Interviewer: The target is a DUF5615 domain-containing protein, with this sequence: MNLDFLIDECLHRRLVDLAAARGHLAEHVVRLGLAGTPDGLIAGAAVGRGAVLVTNNRRDFRRIYARLPRHPGLAVIVPNGPLALQARLFEGLMIHLEDHAPADCLVEIDAAGAVTLEPWSAARSD

The starting minibinder is: MSKRERSERNLRILIAIVERIEDEALAEVMLEWFEEYVRELGDEEARRFGRAYVEALIRRKRAQ

A model of the two together, with the target as the first chain:
Amino acid sequence: MNLDFLIDECLHRRLVDLAAARGHLAEHVVRLGLAGTPDGLIAGAAVGRGAVLVTNNRRDFRRIYARLPRHPGLAVIVPNGPLALQARLFEGLMIHLEDHAPADCLVEIDAAGAVTLEPWSAARSD
Amino acid sequence: MSKRERSERNLRILIAIVERIEDEALAEVMLEWFEEYVRELGDEEARRFGRAYVEALIRRKRAQ
């Protein structure tokens, strides 16, 4: 399926090019003029655009997304790393999400490239 | 860009986001975050303006 991504400022802007190469839409928060905005506003921008938010900041965004009744998906690239690592992991993430809808899910990819996709519906009772 | 200018820009961005959201339940959550954001503004006049604007947006969204 074709996806829409919003790339958080902690990740490299060139990830937008990788999404485009696979036929997806993507934008980086810096190019939208959102650099330095509060995390709640970044989440709002992703929701308003129908975009999966891609970030390295699991803890803060997990807490924010738990308050949303619905969302396009939160995708976390767990390890910190240079562009080459980010690109490899983001590619693996996109390949998985092309076959598994990310809406209302927490999606994570670890350093080994293992993807997990966990629906929020059971966790919303938190 | 000054702190005040950044805050005003962020407020305009948030307004545009809230207006795009068609799902009422999602819009209400975003408006609650909007209220939290305006409370954190450091300028008292900007806080009063932001709060009044938030209330108007909530009424307008619910009328849709």

Every structure and binding outcome here is predicted, and none is measured.

Is Y37G in the binder bad news for binding?

Designer: No, the prediction is neutral, so the starting design remains our baseline, the best so far. Y37, in the binder's second helix, rests against target P38 and L41. Glycine gives up those contacts, and binder L14 also loses touch with L41. The contacts don't explain why this costs so little.

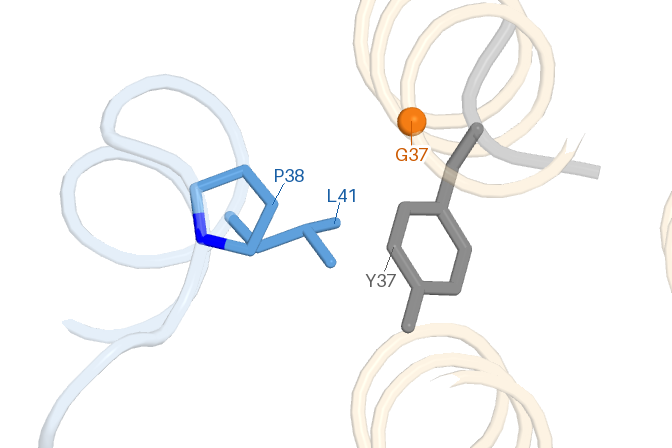
Y37G beside target P38 and L41, with the old side chain in gray, the new residue in orange and the target's residues in blue. Throughout, dashed lines are the polar contacts of just the one model drawn; the text goes by what most predictions agree on, which may be fewer bonds.

Interviewer: If N10K goes into the binder, is the complex more or less stable?

Designer: About equally stable, as modelled, so the baseline stays. N10, in the first helix, only grazes target T37, P38 and L41. Lysine hydrogen-bonds to the backbone of target A35, while packing elsewhere shows gains and losses that may cancel out.

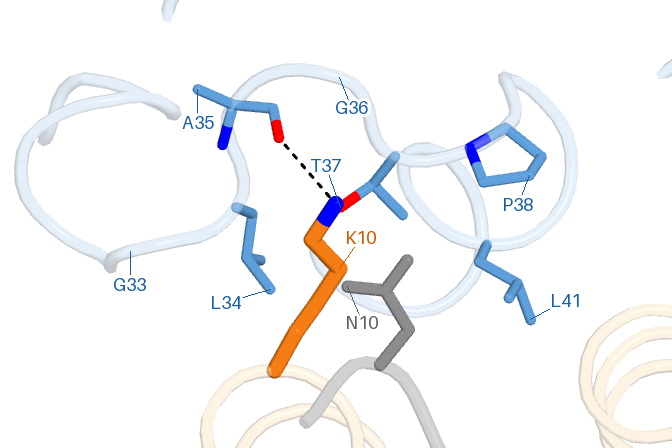
N10K with target G33 through P38, and L41.

Interviewer: Tell me whether L14E binds better or worse than the baseline.

Designer: Worse, by prediction. L14, in the first helix, lies against target L41, whereas the glutamate design has no reliable placement on the target. A charge is probably a poor partner for that hydrophobic side chain.

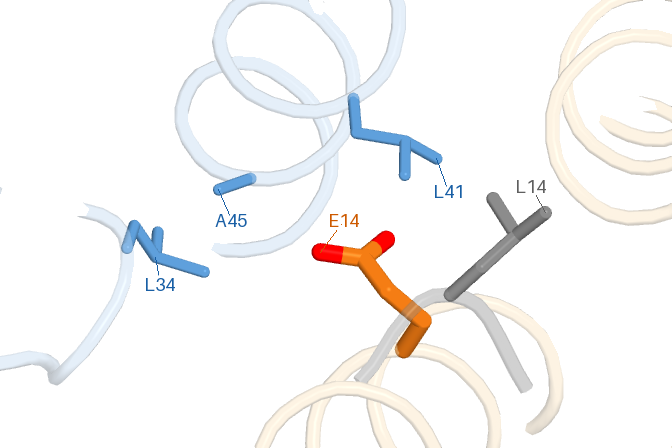
L14E with target L34, L41 and A45.

Interviewer: Is I17R worth synthesizing if I want tighter binding?

Designer: No, it is expected to bind worse. I17, a turn further along, covers target G44 and A45. With arginine, the binder's position becomes uncertain. Such small residues let a helix approach closely, likely leaving little room for a long, charged side chain.

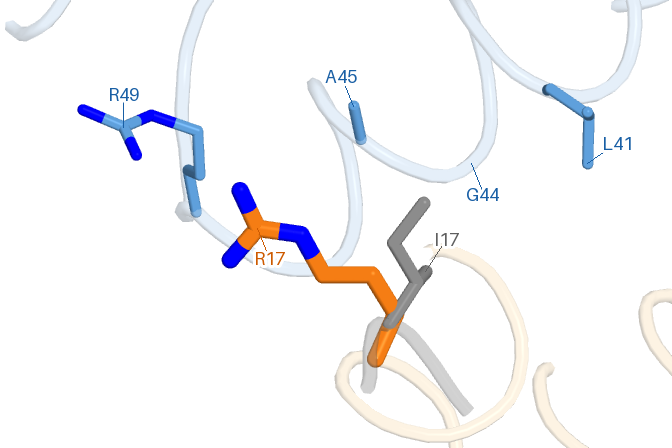
I17R overlaid on the baseline's pose, with target L41, G44, A45 and R49.

Interviewer: How does predicted affinity change with M30T?

Designer: Predicted affinity falls. M30 reaches from the second helix to target G44, and the threonine design finds no convincing bound arrangement. Threonine may be too short and polar to cover the surface that glycine leaves open.

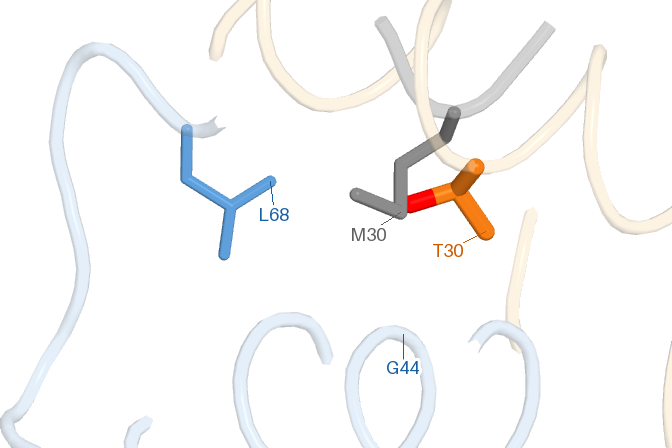
M30T with target G44 and L68.

Interviewer: Is complex formation favoured or disfavoured by D23W?

Designer: Disfavoured, in the prediction. D23, in the loop between the binder's helices, forms a salt bridge with target R70. Tryptophan cannot supply that negative charge, which may be why this design has no dependable pose.

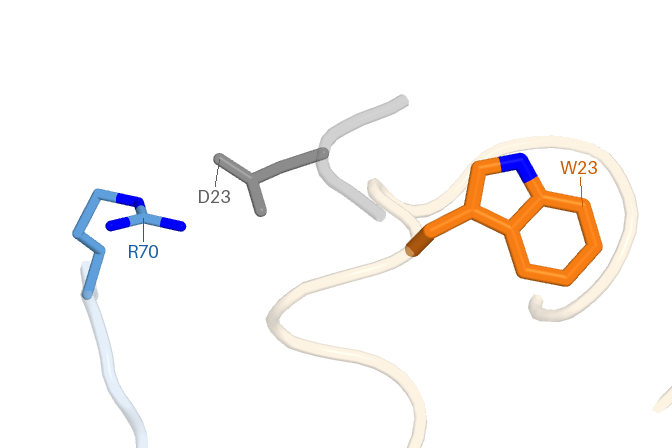
D23W overlaid on the baseline's pose, with target R70.

Interviewer: And is D23F bad news?

Designer: Yes, predicted binding suffers. Phenylalanine also removes the charged partner of target R70, and the placement is again uncertain. Both substitutions suggest the salt bridge matters, though neither separates lost charge from added bulk.

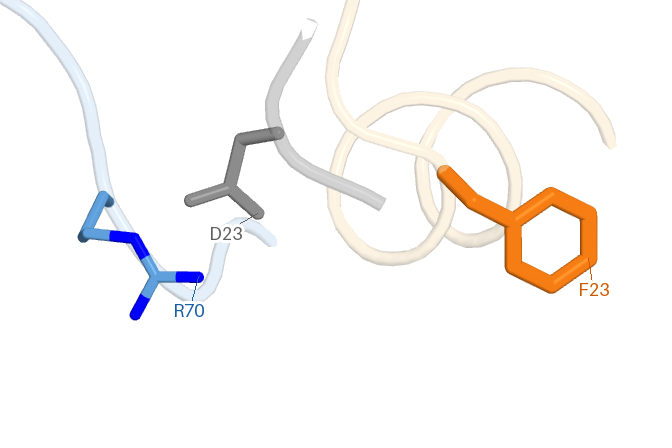
D23F overlaid on the baseline's pose, with target R70.

Interviewer: Would E32S make the complex more or less stable?

Designer: More stable, as computed, and this becomes the baseline. Position 32, in the second helix, only brushes target R67 with either side chain. Elsewhere, binder R9 gains a hydrogen bond to target T37, and binder N10 and R20 settle against target P38 and G48, respectively, while binder V29 leaves target L68. The benefit looks indirect.

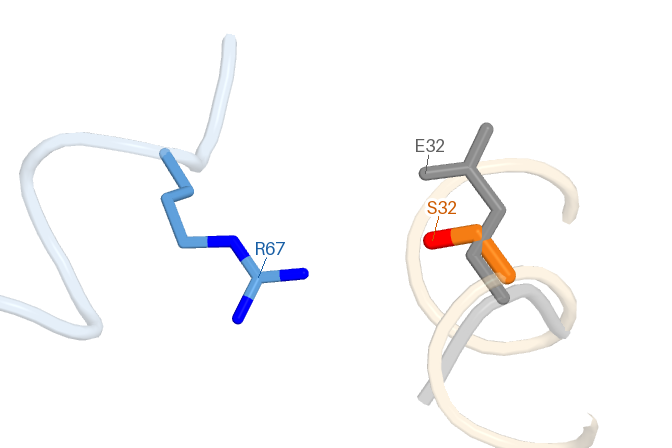
E32S beside target R67.

Interviewer: Does L14F leave binding better or worse than that baseline?

Designer: Far better, by prediction, so it is carried forward with E32S. Phenylalanine meets target L41 as leucine does, but its broad ring may fit more snugly. Binder I13 also gains contact with target T37, and binder S32 hydrogen-bonds to target R67, though binder V29 loses target P69.

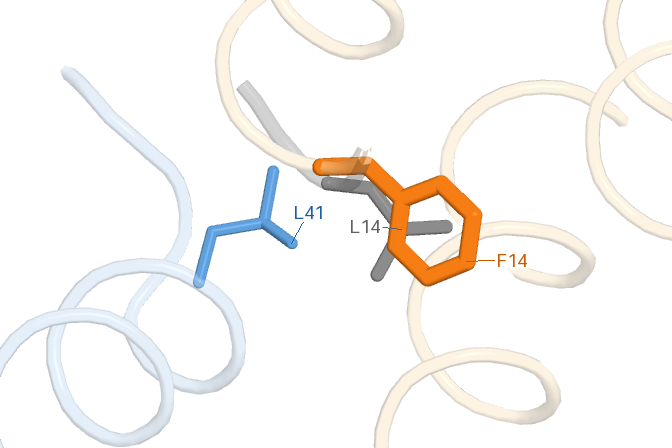
L14F beside target L41.

Interviewer: Is M30I worth making for tighter binding?

Designer: Likely yes: predicted binding improves, and it joins the baseline. Isoleucine keeps methionine's contact with target G44, and binder I21 now reaches target G48. Isoleucine branches near the backbone just as threonine does, so its larger, wholly nonpolar side chain probably explains their different outcomes.

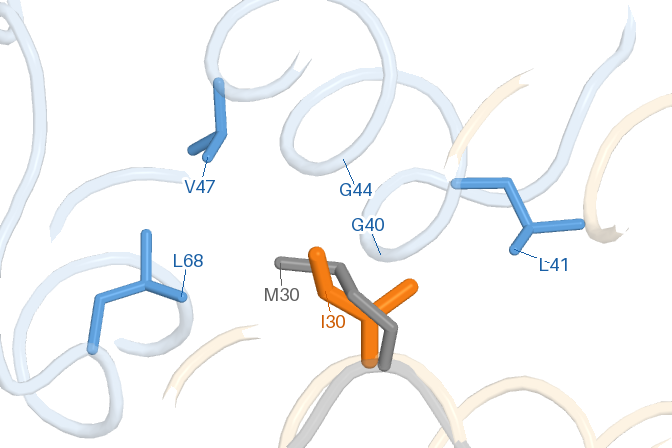
M30I with target G40, L41, G44, V47 and L68.

Interviewer: Describe the change in predicted affinity with F14D.

Designer: Predicted affinity falls sharply. The ring against target L41 gives way to a short, charged side chain, and no trustworthy pose emerges. As with glutamate, an acid seems unsuited to this hydrophobic spot.

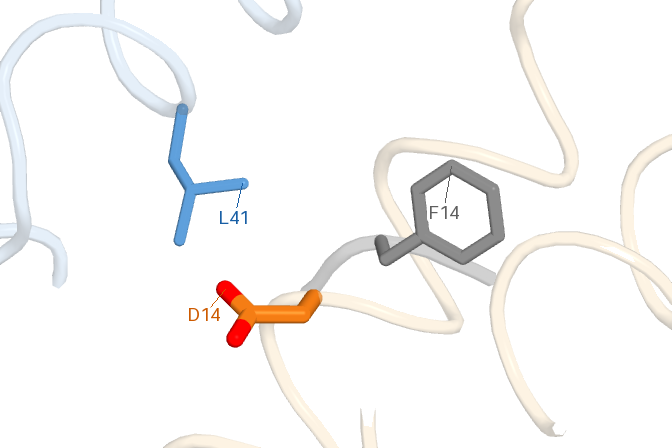
F14D beside target L41.

Interviewer: Does I13F favour or disfavour the complex?

Designer: It strongly disfavours it, as modelled. I13, in the first helix, nestles among target L34, T37 and L41, while phenylalanine keeps only L34. Binder R9 loses its hydrogen bonds to target A35 and T37, and binder N10 loses target P38, although binder W33 gains target A43. The ring may push this part of the helix away from the target's loop.

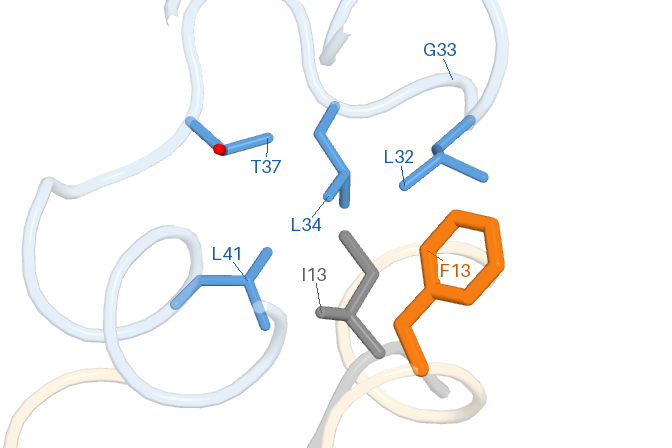
I13F with target L32, G33, L34, T37 and L41.

Interviewer: Is Y37W bad news for binding?

Designer: Yes, binding is predicted to suffer. In this baseline, Y37 touches target P38, G40 and L41 and hydrogen-bonds to the G40 backbone. Tryptophan keeps P38 and L41 but loses G40, and binder R9 and N10 lose contacts too. The starting design lacks that hydrogen bond, which may be why glycine is tolerated there.

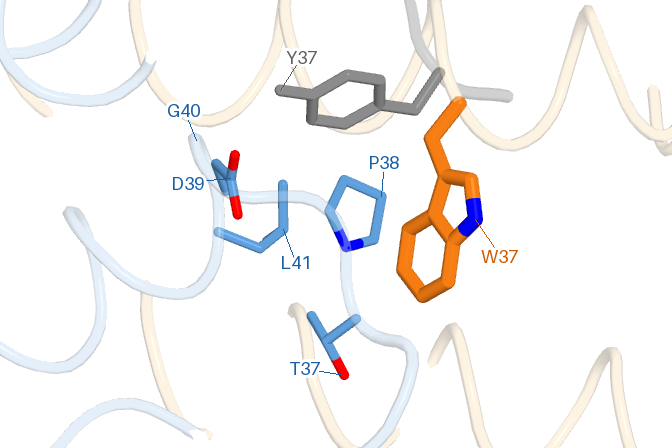
Y37W with target T37 through L41.

Interviewer: With V29Y, is the complex more or less stable?

Designer: About equally stable in the prediction, so valine stays. V29, in the second helix, leans on target R67. Tyrosine adds packing with target I64 and L68 and a hydrogen bond to the I64 backbone. However, binder W33 loses L68 and binder I21 loses target G48, so it may be an even trade.

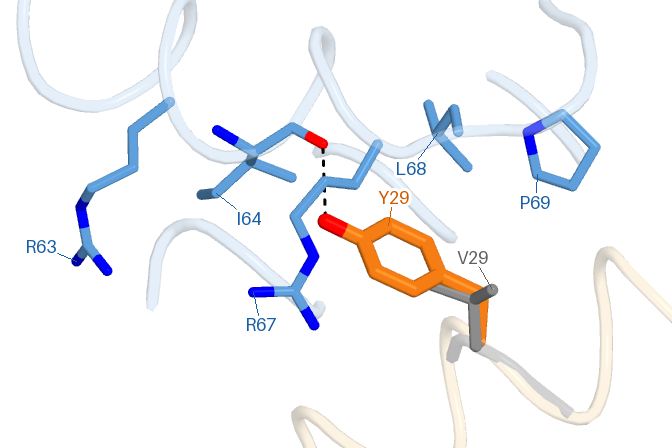
V29Y with target R63, I64, R67, L68 and P69.

Interviewer: Tell me whether R20A binds better or worse than the baseline.

Designer: Far worse, by prediction. R20, in the first helix, lies against target G48, near the similarly charged target R49. Alanine removes that possible repulsion but makes no lasting contact. Binder R9 loses its bonds to target A35 and T37, and binder N10 loses target P38. New contacts, including a salt bridge from binder E36 to target R67, don't compensate. Arginine's long side chain may help keep the helix seated.

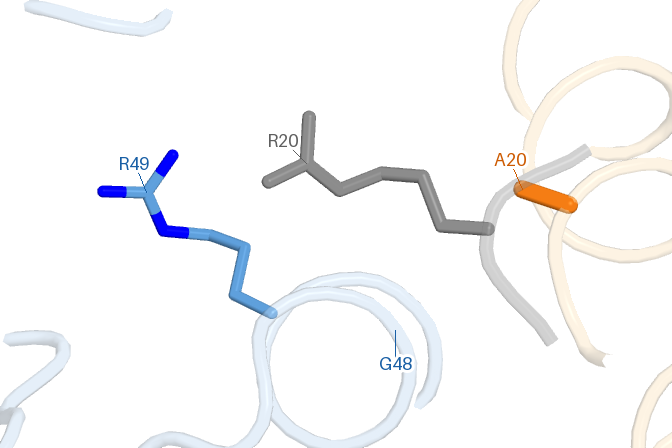
R20A with target G48 and R49.

Interviewer: Is F14L worth synthesizing for tighter binding?

Designer: No, it is expected to bind far worse. Leucine still touches target L41, but binder I21 loses target G48, and binder Y37 loses its packing and hydrogen bond with target G40. This reversal suggests that the ring supports the fit well beyond its own contact.

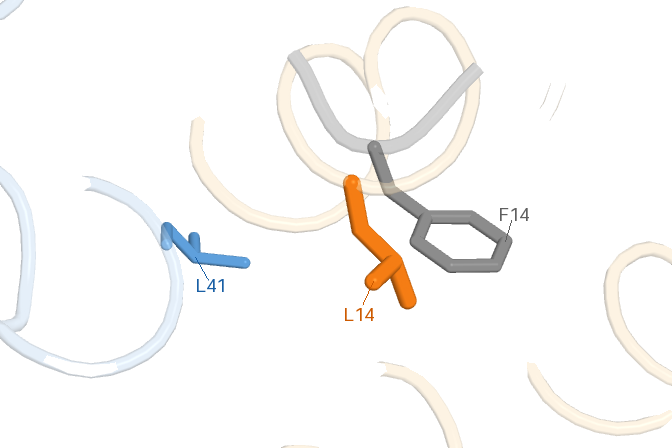
F14L beside target L41.

Interviewer: Which design is best overall?

Designer: The one carrying E32S, L14F and M30I, which has a confidently modelled interface and is predicted to bind far better than the start: MSKRERSERNLRIFIAIVERIEDEALAEVILSWFEEYVRELGDEEARRFGRAYVEALIRRKRAQ

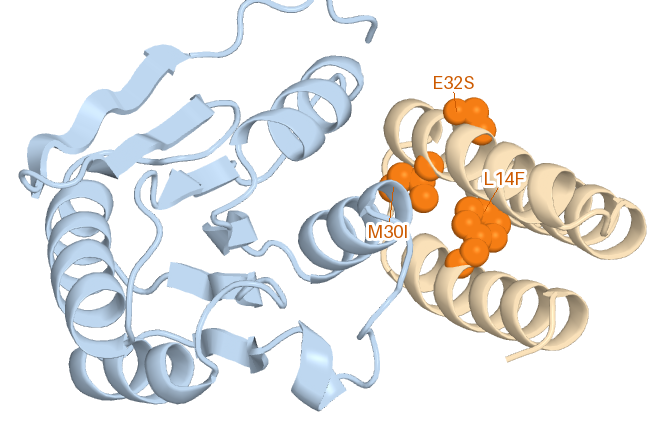
The whole final complex, with the target pale blue, the binder pale orange and the side chains from L14F, M30I and E32S as orange spheres.

Interviewer: What does this target want from a binder?

Designer: The predictions favour close hydrophobic packing over the target helix bearing G40, L41, G44 and A45. On the binder, that means phenylalanine at 14 and isoleucine at 13, 17 and 30. Binder L26 and W33, neither of them varied, extend the packing toward target L68.

Around that core, they favour binder D23 paired with target R70, the long binder R20 against target G48, and binder Y37 hydrogen-bonded to target G40. Binder R9 adds hydrogen bonds to the target loop from G33 to T37, and serine does better than glutamate at binder position 32.

They disfavour charge at binder positions 14 and 17, a small polar residue at 30, aromatic rings at 13 and 23, tryptophan at 37 and trimming 20 to alanine. An added hydrogen bond, as with N10K or V29Y, need not improve predicted binding when packing is lost elsewhere.